Q: Which surface of the NAD(P)H-flavin reductase from Photorhabdus luminescens does this 64-residue minibinder cover?

Target: TTLSCKVTSVEAITDTVYRVRLLPDSPFLFRAGQYLMVVMDERDKRPFSMASTPSEKEFIELHIGASELNLYAMAVMDRILDQKVINIDIPHGKAWFRKSSANPLLLIAGGTGFSYTRSILLTALEEQPKRHISMYWGGRESQHLYDLAELRLLTERYPNLKVIPVVEQSDNGWCGRTGTVLKAVLEDFGSLANYDIYIAGRFEMAKIARERFCSERDASADSMYGDAFEFI

Starting binder: MTEYERLAQQVKEVLEKLMNGEEVNENKAYPLDVEFQYAIPDEGLTDDEDAMRLKTKFQILVFM

A model of the two together, with the target as the first chain:
């Protein structure tokens, strides 16, 4: 379904990532973990995960990584800043949050893949506050984990939520985990047999995660979700 | 060979490189994505994979 949206706010949250909030002109429905398509013209549609929850009816939130190294997304930001109105096609994706399961959740995000896992995390905390949740978020440097303060506040409110930020290149102030997010998960879990796993990030990360978690940690492929998995 | 068929072959070649662990430059892939979306017929599917599924695969694996 194609909707016209007012751009209600734009915030630069890092030097390359923007938080954009949209208000569609009509009622909308989606499931946590789905994405929308920004309509650049009749045949040019570009996918972005929805970082807000289905229950947040006042806006849809996107995290858009736009730089000279990503002209695809930069063109979207140029349109947003120029016109303050965009069209979207919503909803899309099959890797949405499965609410009928009570298994502990493992949420894994790289970079702006956090959009995907944020929608799932917030929905699960709202609807299933007793469910155990581990959230792993990887970035190159600490500044790329741009919503870590929000996540830390959530761990204070929800005792069954653990948040494990991981950076590849530690800086002066970083005292947490280093390396890749997948290495951190493999170090922390001897078995993933009973976990529902949701993954978003670069394709190579998702591919390696499924291969290693299933072969080395007894994960069930039927309980692993990510947009890339439909195509591999 | 139609323009759609030619562009679909280029899309499949980029995806094969990605599936084999090769680096894909998003800025070089971007024009191919736009051209391919315009070349998709309103109807008609290839024997191997429908055009919309191939488009979505390319976008998800390369740009998301």
């Amino acid at each position: 379904t194609t909707l016209s949206c007012k751009v209600t706010s734009v915030e630069a949250i890092t030097d390359t990532v923007y938080r954009v909030r949209l208000l569609p002109d009509s009622p909308f429905l989606f499931r946590a973990g789905q994405y929308l398509m920004v309509v650049m013209d009749e045949r040019d549609k570009r996918p972005f995960s929805m970082a807000s929850t289905p229950s947040e009816k006042e806006f849809i939130e996107l995290h858009i990584g736009a730089s000279e190294l990503n002209l695809y997304a930069m063109a979207v930001m140029d349109r947003i800043l120029d016109q303050k109105v965009i069209n979207i096609d919503i909803p899309h994706g099959k890797a949405w949050f499965r609410k009928s399961s009570a298994n502990p959740l493992l949420l894994i995000a790289g970079g702006t893949g956090f959009s995907y896992t944020r929608s799932i995390l917030l929905t699960a905390l709202e609807e299933q506050p007793k469910r155990h949740i581990s959230m792993y978020w990887g970035g190159r440097e600490s500044q790329h984990l741009y919503d870590l303060a929000e996540l830390r506040l959530l761990t204070e409110r929800y005792p069954n939520l653990k948040v494990i930020p991981v950076v590849e290149q530690s800086d002066n102030g970083w005292c947490g985990r280093t390396g890749t997010v997948l290495k951190a998960v493999l170090e922390d879990f001897g078995s993933l047999a009973n976990y529902d796993i949701y993954i978003a990030g670069r394709f190579e990360m998702a591919k390696i995660a499924r291969e290693r978690f299933c072969s080395e940690r007894d994960a069930s492929a039927d309980s692993m979700y990510g947009d890339a998995f439909e195509f591999i | 060979m139609t323009e759609y068929e030619r562009l679909a072959q280029q899309v499949k070649e980029v995806l094969e490189k990605l599936m084999n662990g090769e680096e894909v430059n998003e800025n070089k892939a971007y024009p191919l994505d736009v051209e391919f979306q315009y070349a998709i017929p309103d109807e008609g599917l290839t024997d191997d994979e429908d055009a919309m599924r191939l488009k979505t695969k390319f976008q998800i694996l390369v740009f998301m």

A: It covers the target's charged stretch from D41 to R46, neighbouring Y35 and P47, the region around Y72, and a hydrophobic patch including F203 and F231. All structures and binding effects here are computed estimates, not measurements.

Q: Would the Q37Y candidate bind more weakly than the starting design, or more strongly?

A: Slightly more strongly, by prediction, so it becomes the running best. In binder helix 2, tyrosine rests against target R43 as glutamine does, while a hydrogen bond to the target's K45 backbone gives way to one from its own backbone to R43.

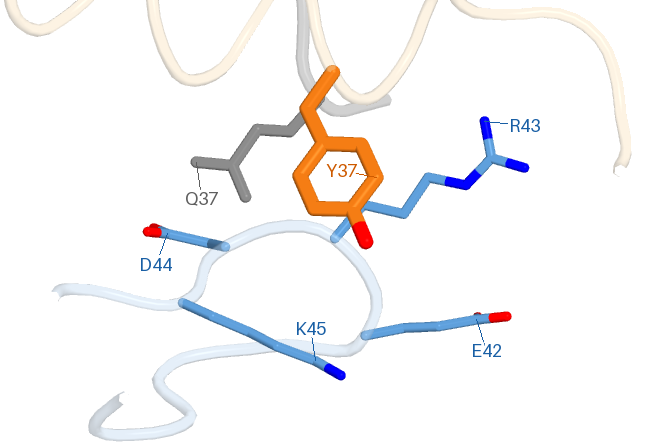
Q37Y near target R43 and K45, with the old side chain gray, the new one orange and target residues blue. The close-ups each come from a single predicted structure, whose polar contacts are dashed; the text counts only contacts that most of the models share.

Q: How does P41H affect recognition of the target?

A: Predicted recognition improves slightly, and the mutation stays. Proline only grazes target R43, whereas histidine lies against it and hydrogen-bonds to the target's E42 backbone. Removing proline may also suit helix 2, although binder Y37 and I40 lose their backbone bonds to R43.

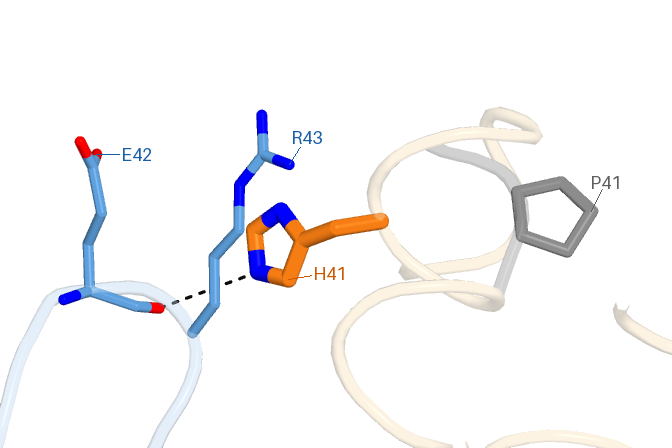
P41H beside target E42 and R43, with the old binder laid onto the new pose.

Q: Does T56K leave affinity intact?

A: Yes, predicted affinity is about the same, so the running best stands. In helix 3, lysine retains threonine's contact with target F231 and adds a salt bridge to target E230, perhaps too exposed to water to contribute much.

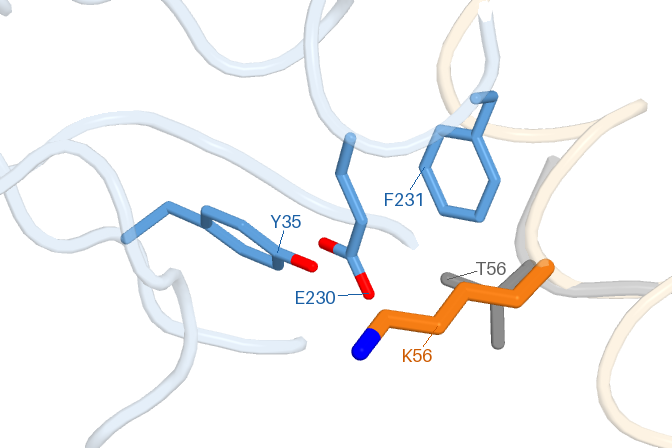
T56K beside target E230 and F231.

Q: Tighter or looser binding after E26I with E35D?

A: Tighter, as modelled, and both helix 2 mutations carry forward. Isoleucine settles against target N70, which glutamate scarcely reaches, while position 35 has no lasting target contact either way. Better packing is plausible, but neither mutation is tested alone.

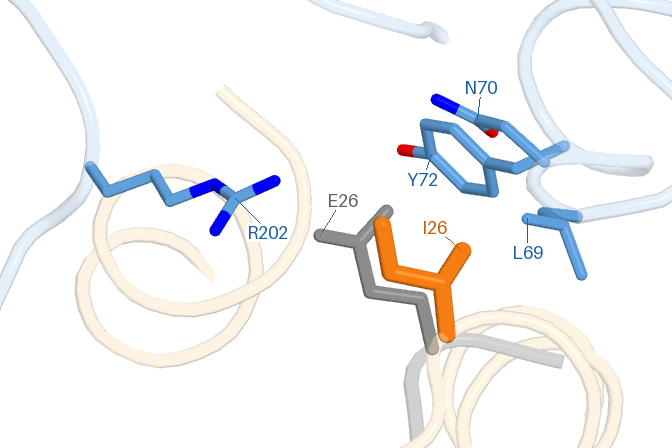
E26I near target L69, N70 and R202.

Q: What happens to binding when the binder carries D33L?

A: It is expected to stay level, and the mutation is dropped. This helix 2 position swaps a hydrogen bond to target Y72 for nonpolar contact with it, apparently an even trade.

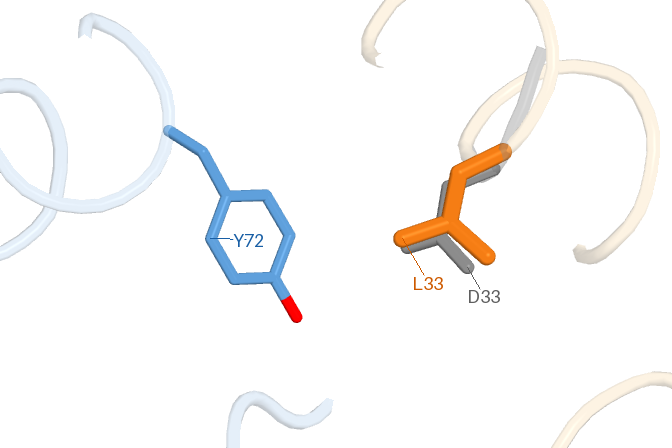
D33L beside target Y72.

Q: Can Y38D, Q59M and L61F together be regarded as beneficial?

A: No, they are predicted to be detrimental and are discarded. In helix 2, position 38 trades its hydrogen bond to target D41 for a salt bridge to target R43. In helix 3, methionine touches target Y35, M37 and P47 but sacrifices glutamine's hydrogen bonds to target Y72 and the K45 backbone. Phenylalanine keeps leucine's hydrophobic partners and adds target I232. Lost polar bonds or crowding could be responsible.

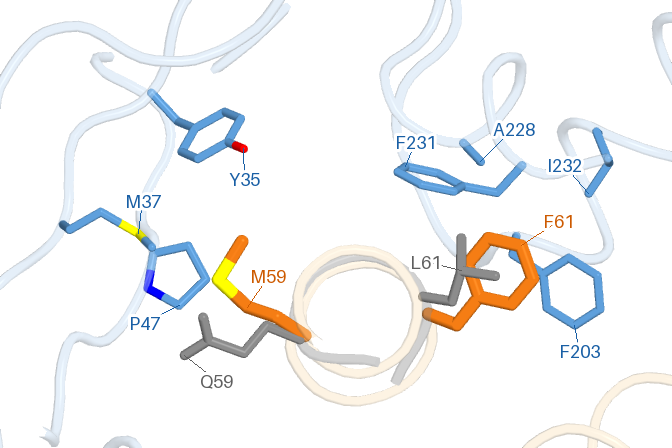
L61F and Q59M among target M37, P47, F203 and F231.

Q: Would L18S bind more weakly than the running best, or more strongly?

A: More weakly, the prediction says, so leucine stays. Both side chains touch target F203 from helix 1, but small, polar serine presumably covers the ring less well and may support the binder's fold less.

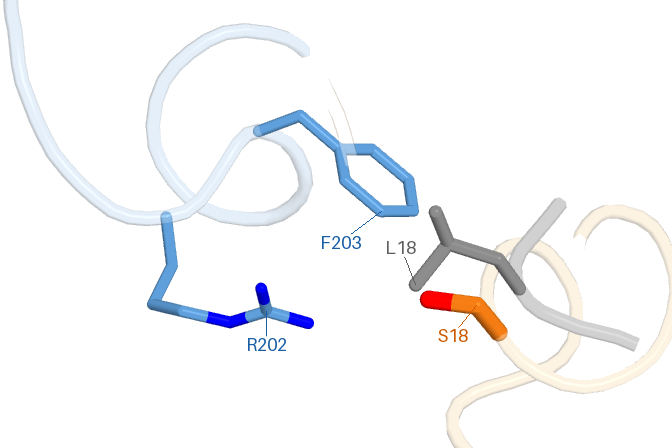
L18S beside target R202 and F203.

Q: What do Y38D, H41Y and Q59M do to recognition?

A: Predicted recognition looks essentially the same, and none is kept. Aspartate again pairs with target R43, and methionine again forfeits glutamine's hydrogen bonds. Tyrosine at 41 preserves histidine's R43 contact and hydrogen-bonds to target E42. This casts suspicion on L61F in the earlier trio, although H41Y could be compensating here.

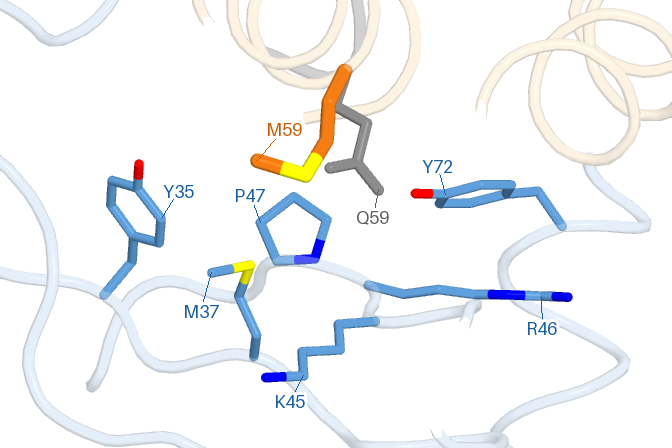
Q59M among target M37, K45, P47 and Y72.

Q: Do Y37Q, R53Y and T56K leave affinity intact?

A: Computed affinity actually rises slightly, making this the running best. Restored glutamine regains its bond to the target's K45 backbone. In helix 3, position 53 gives up arginine's bonds to target E230 but still touches target F231, while lysine at 56 takes over the salt bridge. Since T56K alone makes little difference earlier, the combination may matter.

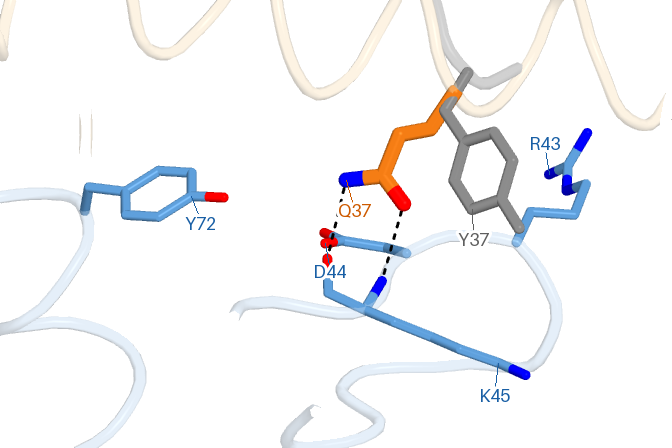
Y37Q near target R43, D44 and K45.

Q: Tighter or looser after Y38R?

A: Neither, really, in the prediction, so tyrosine remains. Arginine loses the contacts with target D41 and stays against target R43, bringing like charges together. The contacts do not explain why this costs so little.

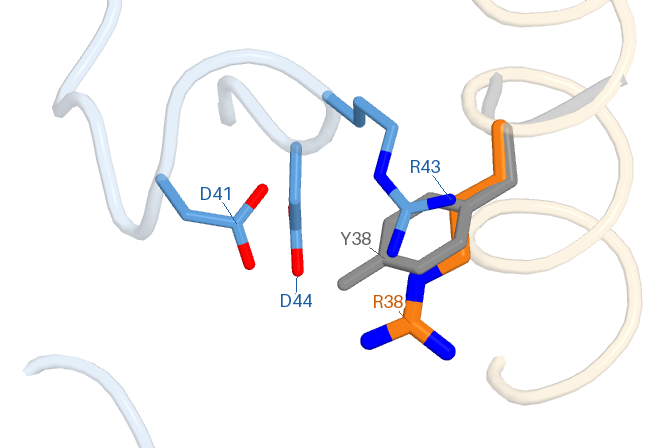
Y38R beside target D41 and R43.

Q: What happens to binding with D33Y, Q37G and F63M?

A: It is predicted to deteriorate, and the candidate is set aside. Glycine loses glutamine's contacts with target D44 and K45 and may loosen helix 2. Tyrosine at 33 bonds to the target's K45 backbone instead of Y72, while methionine replaces an aromatic ring of helix 3 against that same Y72. Their effects cannot be separated.

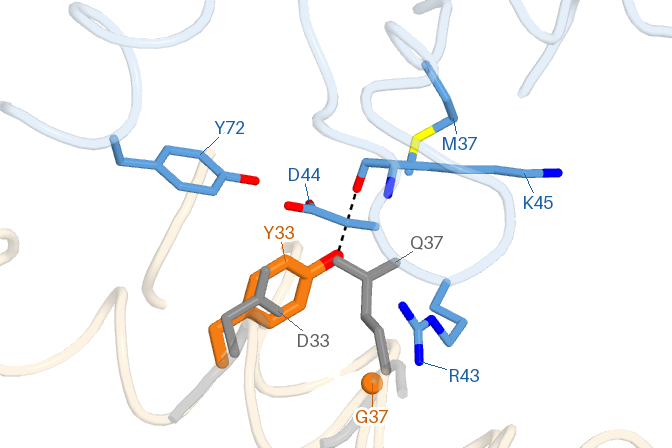
D33Y and Q37G near target D44, K45 and Y72.

Q: Can I26L with K57R be considered beneficial?

A: No, the pair is predicted to be inconsequential and is not adopted. Leucine meets target N70 as isoleucine does. In helix 3, arginine keeps lysine's contact with target F231 and adds a bond to its backbone, perhaps offset by binder K56 losing its salt bridge.

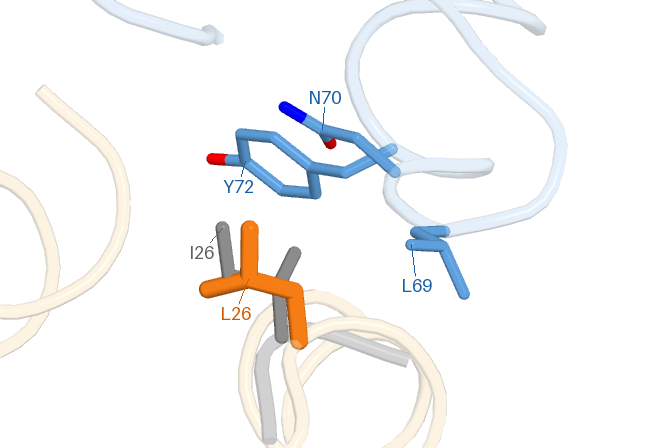
I26L near target L69, N70 and Y72.

Q: Would a candidate with D33F, K56L and Q59V bind more weakly or more strongly?

A: Far more weakly, as modelled, so the running best holds. The new side chains still touch target Y72, F231 and P47 respectively, but the hydrogen bonds to target Y72 and K45 and the salt bridge to target E230 vanish. Other candidates tolerate losing some of these, so the cost may be cumulative, or valine may fit the helix poorly.

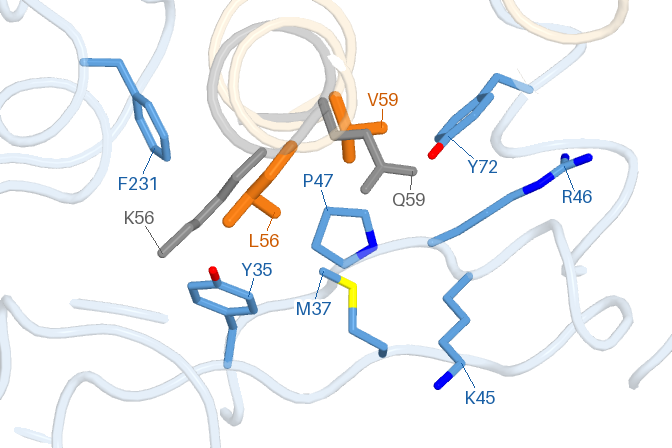
Q59V and K56L among target K45, P47, Y72 and F231.

Q: How do Q37W and K56F affect recognition?

A: Predicted recognition suffers greatly, and both are rejected. Tryptophan loses glutamine's hold on target D44 and K45 without finding a stable partner, and phenylalanine touches target F231 but cannot pair with target E230. The binder shifts, separating its L18 from target F203, possibly to accommodate the bulk.

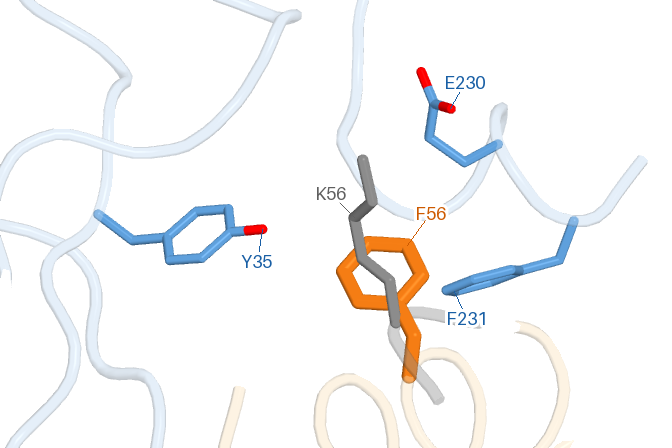
K56F near target Y35, E230 and F231.

Q: Which design is best overall?

A: The one carrying E26I, E35D, P41H, R53Y and T56K, which is predicted to bind far better than the start, with a confidently modelled interface.

Final binder: MTEYERLAQQVKEVLEKLMNGEEVNINKAYPLDVDFQYAIHDEGLTDDEDAMYLKKKFQILVFM

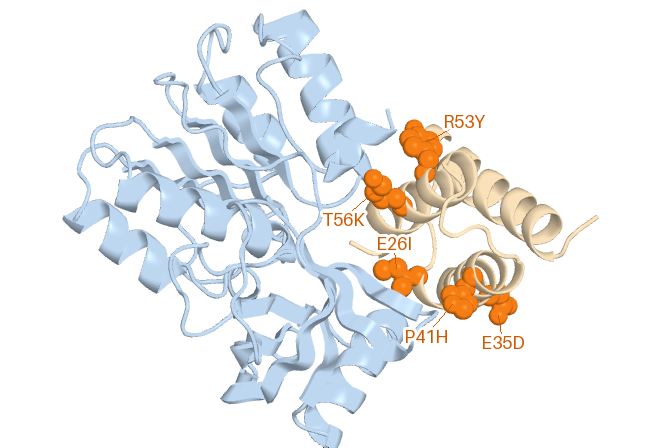
The final complex, with the target pale blue, the binder pale orange and side chains that differ from the start as orange spheres.

Q: What does this target want from a binder?

A: The predictions favor hydrophobic cover for target F203 and F231, supplied by binder L18, M19, Y53, I60 and L61, and an aliphatic side chain at 26 against target N70. Binder Y30 and F63 rest on target Y72, though neither is tested alone.

They also favor keeping polar partners: binder Q37 and Q59 for the target's K45 backbone, and a positive side chain near target E230. Histidine suits position 41 beside target R43, tyrosine also works at 37, and 33 and 38 tolerate some variety. The predictions argue against serine at 18 and, with blame less certain, phenylalanine at 61, glycine at 37, bulky aromatics at both 37 and 56, or making 33, 56 and 59 nonpolar together.